Interviewer: The target is a stress responsive A/B barrel domain from Aeromonadales: MIKHVVMWKFKEGTEAQMNQFLDGLRGLVGQIEVLKSLEVGANINPKEKFSASLICEFDSMEDLNSYATDPRHVAVASICKDITLERVAVDFEE

The starting binder is a nanobody, numbered sequentially rather than by an antibody scheme: DVQLQESGGGLVQAGGSLRLSCAASGSTSSIKIMGWWRQAPGKEREFVARILGETDTYLADSVKGRFTISIDSAENTLALQMNRLKPEDTAVYYCFAFPRRFYWGQGTQVTVSS

This is the structural model for those sequences.
Amino acid sequence: MIKHVVMWKFKEGTEAQMNQFLDGLRGLVGQIEVLKSLEVGANINPKEKFSASLICEFDSMEDLNSYATDPRHVAVASICKDITLERVAVDFEE
Amino acid sequence: DVQLQESGGGLVQAGGSLRLSCAASGSTSSIKIMGWWRQAPGKEREFVARILGETDTYLADSVKGRFTISIDSAENTLALQMNRLKPEDTAVYYCFAFPRRFYWGQGTQVTVSS
């Protein structure tokens, strides 16, 4: 099982577009079969710097790569293209 | 539910142009994203373009500068203008829409001859 963990920092004042992006990610569950689970949320602690985080699961790195290039994922990912200041990610096996 | 119907595909010579249309019907009031993907024989599905609202467009690098995406919100009609077509643009083109989940049509064939 591969865990894919992402954190984003978004531009100030872009919460509406961020929420469209996060809702889009939630909508991929059940449509992209290789995406086994997804949890995503906006930061609620004003002392922390990052705006949102995601953790999701795949059976293999091949499946993660298939998800990354899926047109549905690309369409959702493009929502945040103009508002992303930073993106960090780690993939680990469990 | 949303129903999508593509049209405007066909056979065209390299360097030519085609305009694809996609009519949306059903529960369309919450649609935020519309767009296109394509799939050629023996290849994986490829994102082509999407529009968010009426003006926020995003196109794949392989078609940027040649394709234009637009929407006529009065008619709920999405368009893809394809200029300077190349044989590698040959594919079935699918319209998609995202209100709360993705919907797509059955596709329209575009064939570009050399």

Where do they meet?

Designer: Mainly along two helical stretches of the target, Ala16 to Leu28 and Pro71 to Lys81. The binder's framework residues Trp37, Arg45 and Phe47 gather around target Pro71, while its CDR loops cover a largely nonpolar patch around target Ala75 and Ile79. All structures and binding outcomes here are computed, not measured.

Interviewer: What happens with I33P and R50K in the binder?

Designer: Ile33 in CDR1 rests against target Ile79, and Arg50 in CDR2 hydrogen-bonds to target Ser78, including its backbone. Predicted binding is greatly reduced, with no reliable bound arrangement. Proline may distort the backbone, and lysine offers fewer hydrogen-bond donors than arginine.

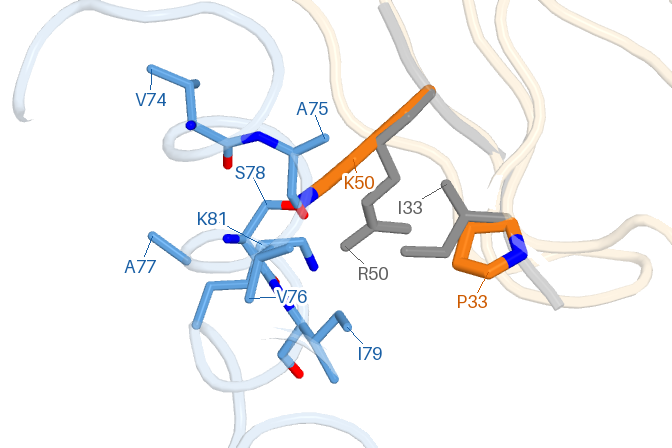
I33P and R50K overlaid on the earlier pose near target Ser78 and Ile79, with old side chains gray, new ones orange and target residues blue. Dashes in these pictures mark polar contacts in a single prediction; a bond that most other predictions lack is treated as absent in the text.

Interviewer: And F96W alone?

Designer: Phe96 in CDR3 covers target Ala75. The variant ranks far lower and cannot be placed with confidence. Tryptophan is also aromatic, so its extra bulk is the likely problem.

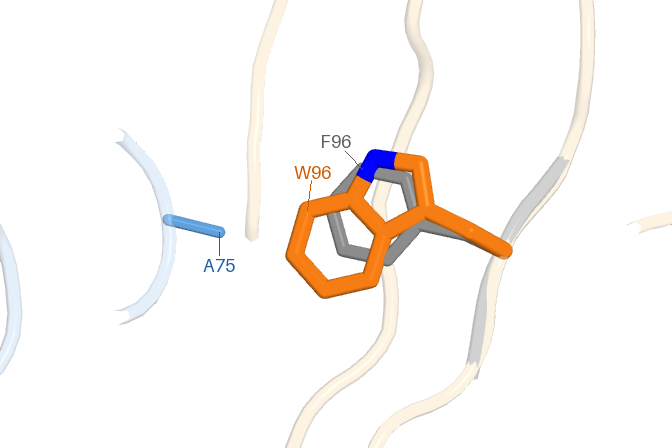
F96W overlaid on the earlier pose beside target Ala75.

Interviewer: What about R50K, L52Q, F96L and F102K?

Designer: Arg50 and Phe96 meet target Ser78 and Ala75, and Leu52 grazes Gln20. Phe102 lies against target Leu28, Arg72, Ala75 and Val76, with a backbone hydrogen bond to Gln31. Predicted affinity decreases sharply. The pose is uncertain, but losing both rings plausibly strips away nonpolar contact.

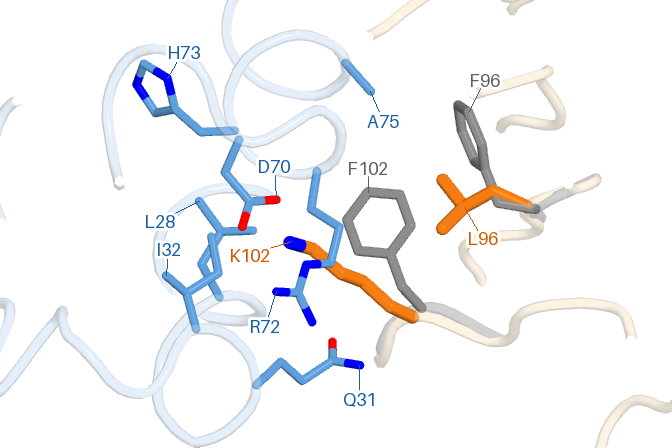
F96L and F102K overlaid on the earlier pose near target Leu28, Arg72 and Ala75.

Interviewer: How do R50G, L52I, Y58F and R101Y fare?

Designer: Tyr58 joins Arg50 at target Ser78 and also meets Lys81, while Leu52 and Arg101 brush target Gln20 and Gln31. The set is predicted to be strongly deleterious. No dependable pose emerges; glycine cannot replace arginine's side-chain hydrogen bonds, though any of the edits could contribute.

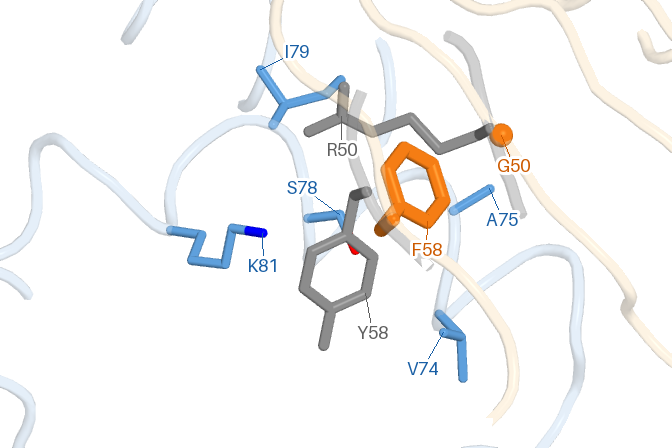
R50G and Y58F near target Ser78 and Lys81.

Interviewer: And L52I with F102L?

Designer: Leu52 only skims target Gln20, whereas Phe102 sits between target Leu28 and Ala75. This pair ranks far lower, with its placement unresolved. Leucine may fill the ring's space poorly, but the effects are not separated here.

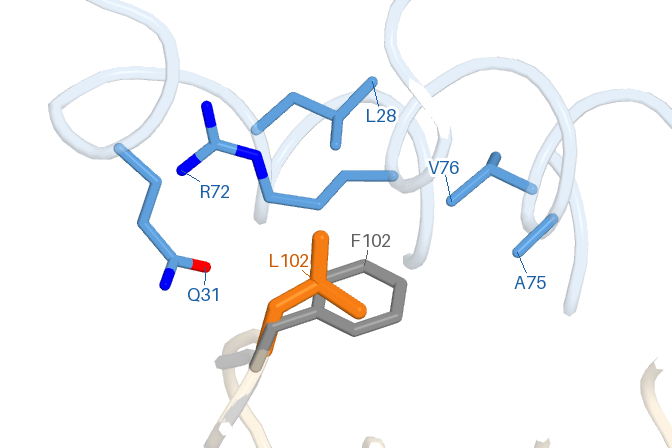
F102L overlaid on the earlier pose near target Leu28, Ala75 and Val76.

Interviewer: What comes of I33E, T57S, F96Y and F98M?

Designer: Ile33, Phe96 and Phe98 touch target Ile79, Ala75 and Gly24 respectively; Thr57 has no consistent partner. Predicted binding is heavily reduced, leaving no trustworthy contacts. A charge beside nonpolar Ile79 is one possible cause.

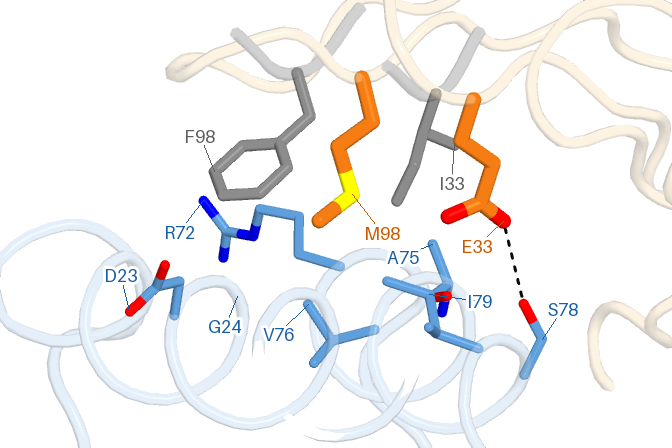
I33E and F98M near target Gly24 and Ile79.

Interviewer: What about F98R and R101S?

Designer: Phe98 lies over target Gly24, and Arg101 just reaches target Gln31. Predicted affinity decreases steeply, and the pose is undetermined. Glycine leaves a flat spot on a helix, which may suit a ring better than a flexible, charged chain.

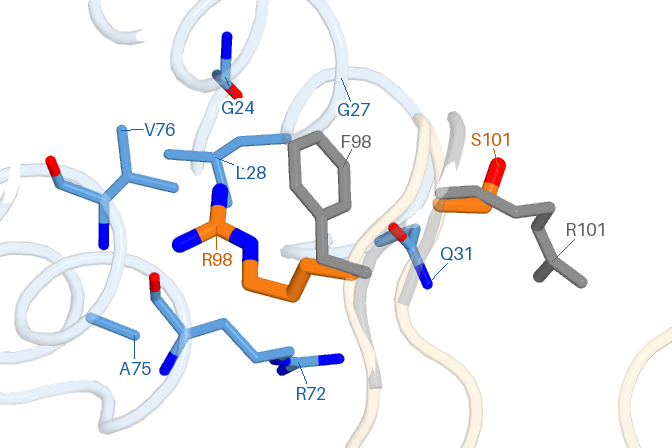
F98R and R101S overlaid on the earlier pose near target Gly24 and Gln31.

Interviewer: And R50S with R101K?

Designer: Arg50 bonds to target Ser78, while Arg101 hardly engages Gln31. The variant ranks far lower, without a settled pose. Lysine preserves the charge at 101, so serine's short reach is the likelier cause.

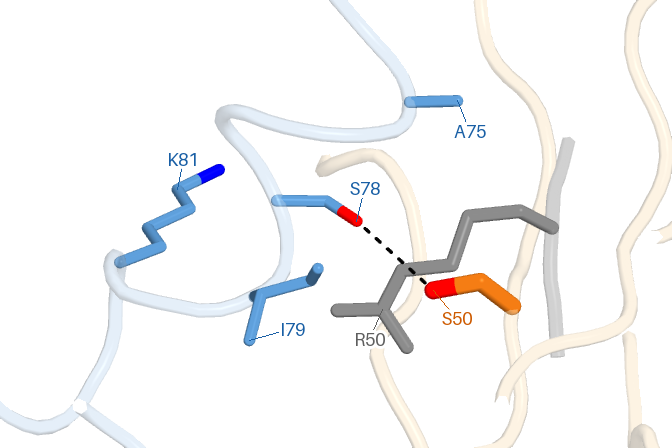
R50S near target Ser78 and Ile79.

Interviewer: How about R50F, F96W, R101S and F102D?

Designer: The original residues span target Ser78, Ala75, Gln31 and Leu28. Predicted binding is greatly reduced, and the geometry is unreliable. F96W is already deleterious alone, so this says little about its companions.

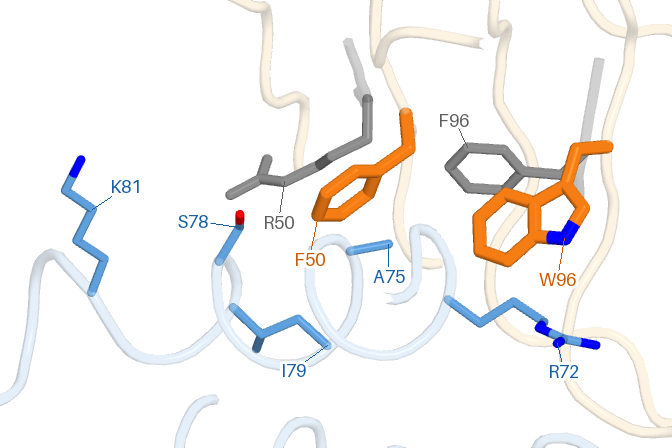
R50F and F96W near target Ala75 and Ser78.

Interviewer: What does F98N do by itself?

Designer: It replaces the ring over target Gly24 and is predicted to be strongly deleterious. There is no firm pose to inspect, but a small polar amide probably covers that spot poorly.

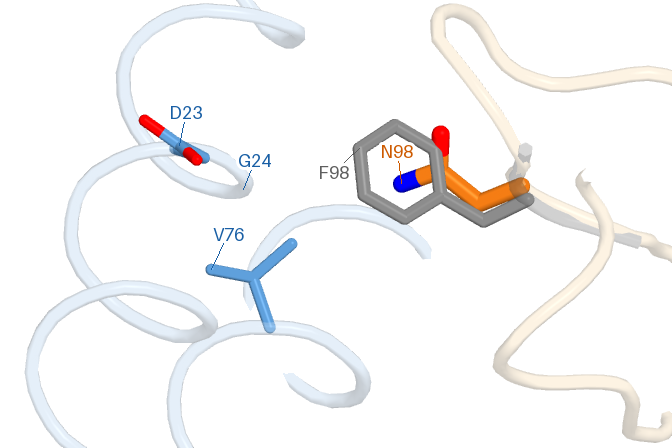
F98N overlaid on the earlier pose near target Asp23, Gly24 and Val76.

Interviewer: And F102K by itself?

Designer: Phe102 nestles among target Leu28, Arg72, Ala75 and Val76. Predicted affinity decreases sharply, with no clear placement. Lysine would bring positive charge into nonpolar surroundings beside Arg72, a likely penalty on top of losing the ring.

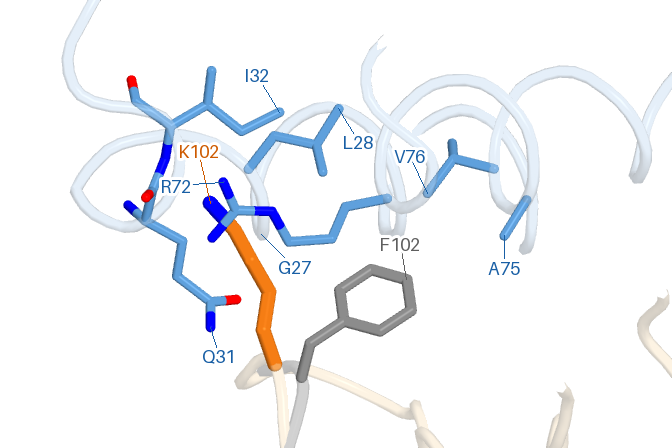
F102K overlaid on the earlier pose near target Leu28, Arg72 and Val76.

Interviewer: What about R100P?

Designer: Arg100 in CDR3 makes only glancing contact with target Gly27. Predicted binding is improved, and this variant replaces the starting design as the running best. Proline lightly touches target Gly27 and Gln31. Binder Asp56 gains a hydrogen bond to target Gln17, while Phe102 loses contact with target Val76. Proline's own contacts explain little; it may steady the loop.

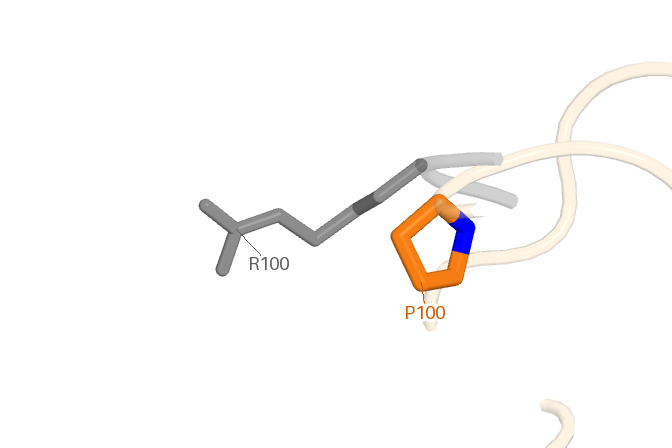
R100P, with no target residue close enough to be drawn.

Interviewer: How do I33M and L52I fare on that background?

Designer: Ile33 touches target Ile79, and Leu52 now rests against target Gln20. The variant ranks higher, so both edits carry forward. Met33 reaches target Ala75 as well as Ile79, and Ile52 also meets Ile79. Binder Asp56 loses its bond to Gln17 but is no longer near the like-charged target Asp82. Fuller nonpolar coverage may explain the gain, though neither edit can be credited alone.

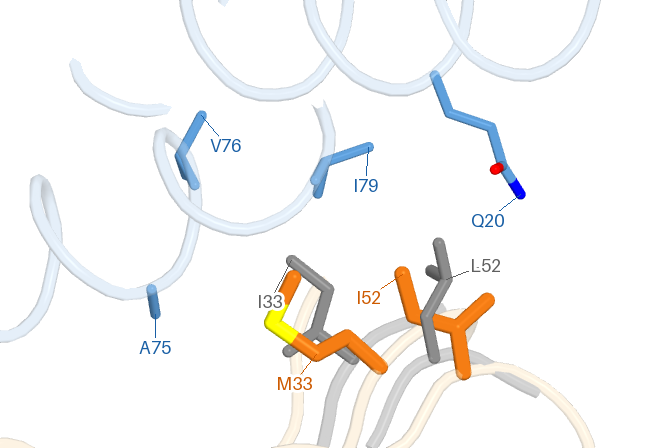
I33M and L52I near target Gln20, Ala75 and Ile79.

Interviewer: And R50Q, P100V, R101N and F102L?

Designer: Arg50 bonds to target Ser78, Pro100 skims Gly27 and Gln31, Arg101 leans on Gln31, and Phe102 meets Arg72, Ala75 and, again, Val76. Against the running best, predicted binding is greatly reduced. No convincing pose remains; altered hydrogen bonding, a looser loop or the missing ring could each matter.

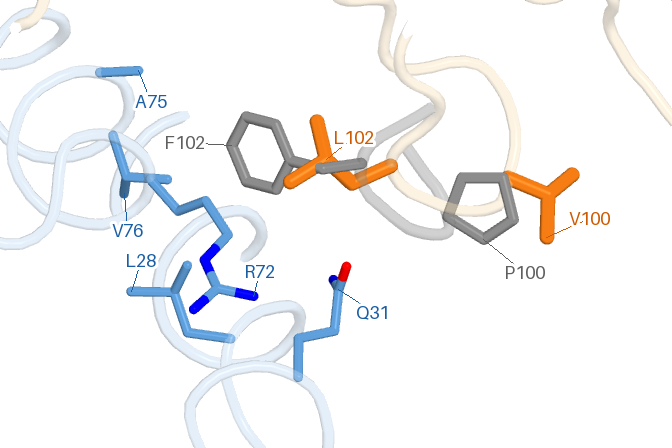
P100V and F102L overlaid on the earlier pose near target Gln31, Arg72 and Val76.

Interviewer: What about K32L, M33I, M34W and I52L?

Designer: Lys32 and Met34 have no lasting target contact; Met33 and Ile52 share target Ile79, with Met33 also on Ala75. The variant ranks lower and is set aside. Leu32 meets target Gln20, Ile33 meets Val76 and Ile79, and Leu52 meets Gln17 and Ile79, while Trp34 finds no steady partner. Binder Phe98 loses contact with target Val76. Undoing the earlier pair may account for the decline, as may tryptophan's bulk.

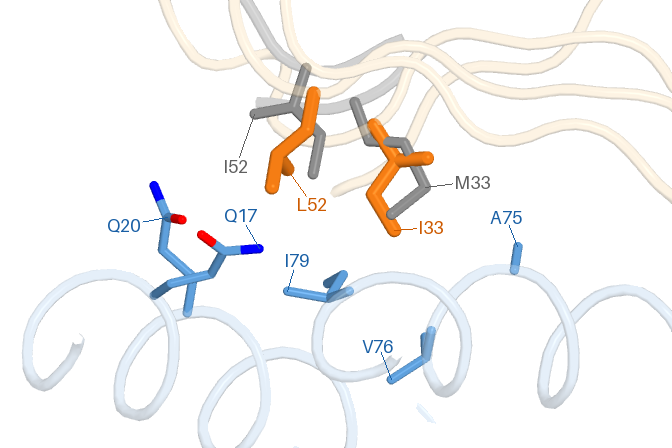
M33I and I52L near target Gln17, Val76 and Ile79.

Interviewer: And F102L alone?

Designer: Phe102 contacts target Arg72, Ala75 and Val76, with its backbone bonded to Gln31. The edit is predicted to be strongly deleterious, leaving the pose in doubt. Since both leucine and lysine fare badly, the ring's size and shape seem to matter beyond hydrophobicity.

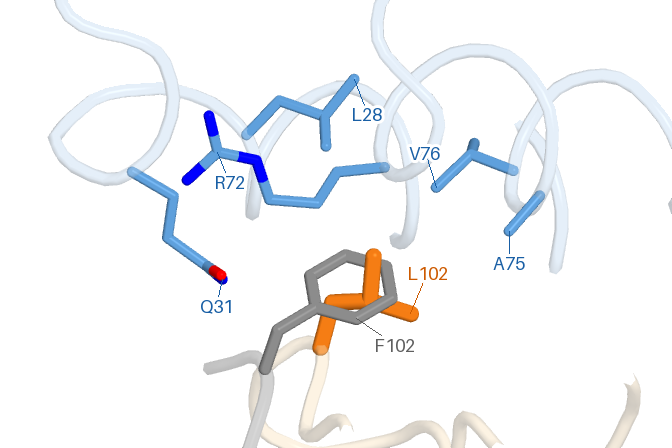
F102L near target Arg72, Ala75 and Val76.

Interviewer: What comes of S29E, G53F, D56N and R101P?

Designer: Ser29 and Gly53 lack stable target contacts, Asp56 grazes target Gln17, and Arg101 lies against target Gln31. Predicted affinity increases, making this the running best. Phe53 covers target Ala16, Gln17 and Gln20, Asn56 hydrogen-bonds to Gln17, Pro101 keeps the Gln31 contact, and Glu29 stays unengaged.

Elsewhere, binder Lys32 gains a backbone hydrogen bond to target Gln20, and Arg50 gains one to the backbone of target Ile79. Binder Phe47 trades Pro71 for Ser78, and Ile52 leaves Ile79. Broader coverage of the helix around Gln17 is a plausible reason, but no edit is isolated.

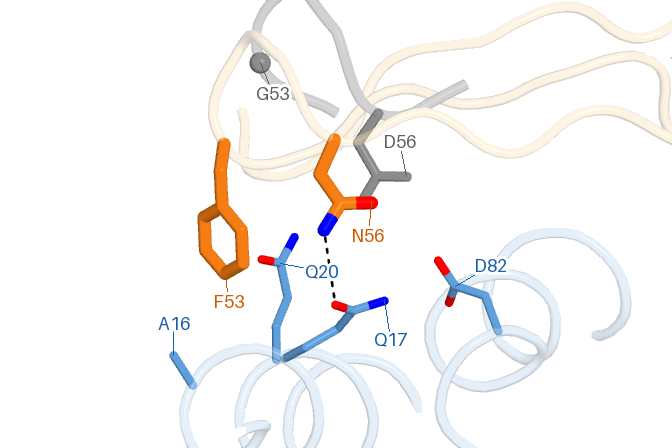
G53F and D56N near target Ala16, Gln17, Gln20 and Asp82.

Interviewer: Which design ranks highest overall?

Designer: The one carrying S29E, I33M, L52I, G53F, D56N, R100P and R101P. It ranks far higher than the start, and its interface is predicted with confidence: DVQLQESGGGLVQAGGSLRLSCAASGSTESIKMMGWWRQAPGKEREFVARIIFETNTYLADSVKGRFTISIDSAENTLALQMNRLKPEDTAVYYCFAFPPPFYWGQGTQVTVSS

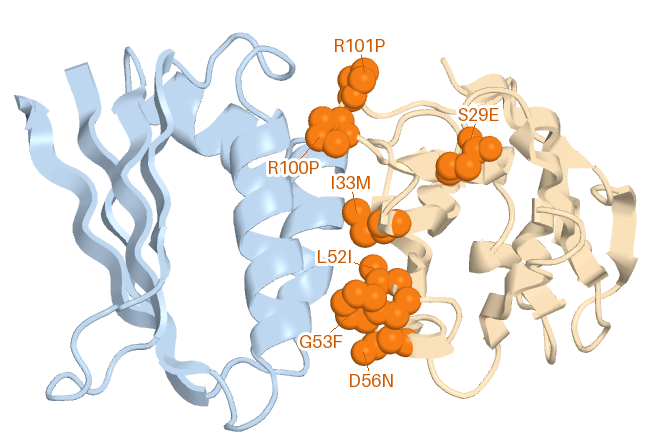
The final complex, with the target pale blue, the binder pale orange and side chains that differ from the start as orange spheres.

Interviewer: What does this target want from a binder?

Designer: The predictions favor phenylalanine at binder positions 96, 98 and 102, covering the small and nonpolar target residues Gly24, Gly27, Ala75 and Val76. Single edits support each position. Binder Trp37, Arg45, Phe47 and Tyr58 extend the interface from target Pro71 to Asp82. Arg50 looks worth keeping for its hydrogen bonds to the target backbone at Ser78 and Ile79 and its salt bridge with Asp82, although it is never edited alone.

Around that core, they favor proline at 100 and, on evidence from combined edits, nonpolar Met33 and Ile52, aromatic Phe53, neutral hydrogen-bonding Asn56, and Pro101. They argue against enlarging Phe96 to tryptophan, putting a small polar residue at 98, or replacing Phe102 with a charged or smaller aliphatic side chain.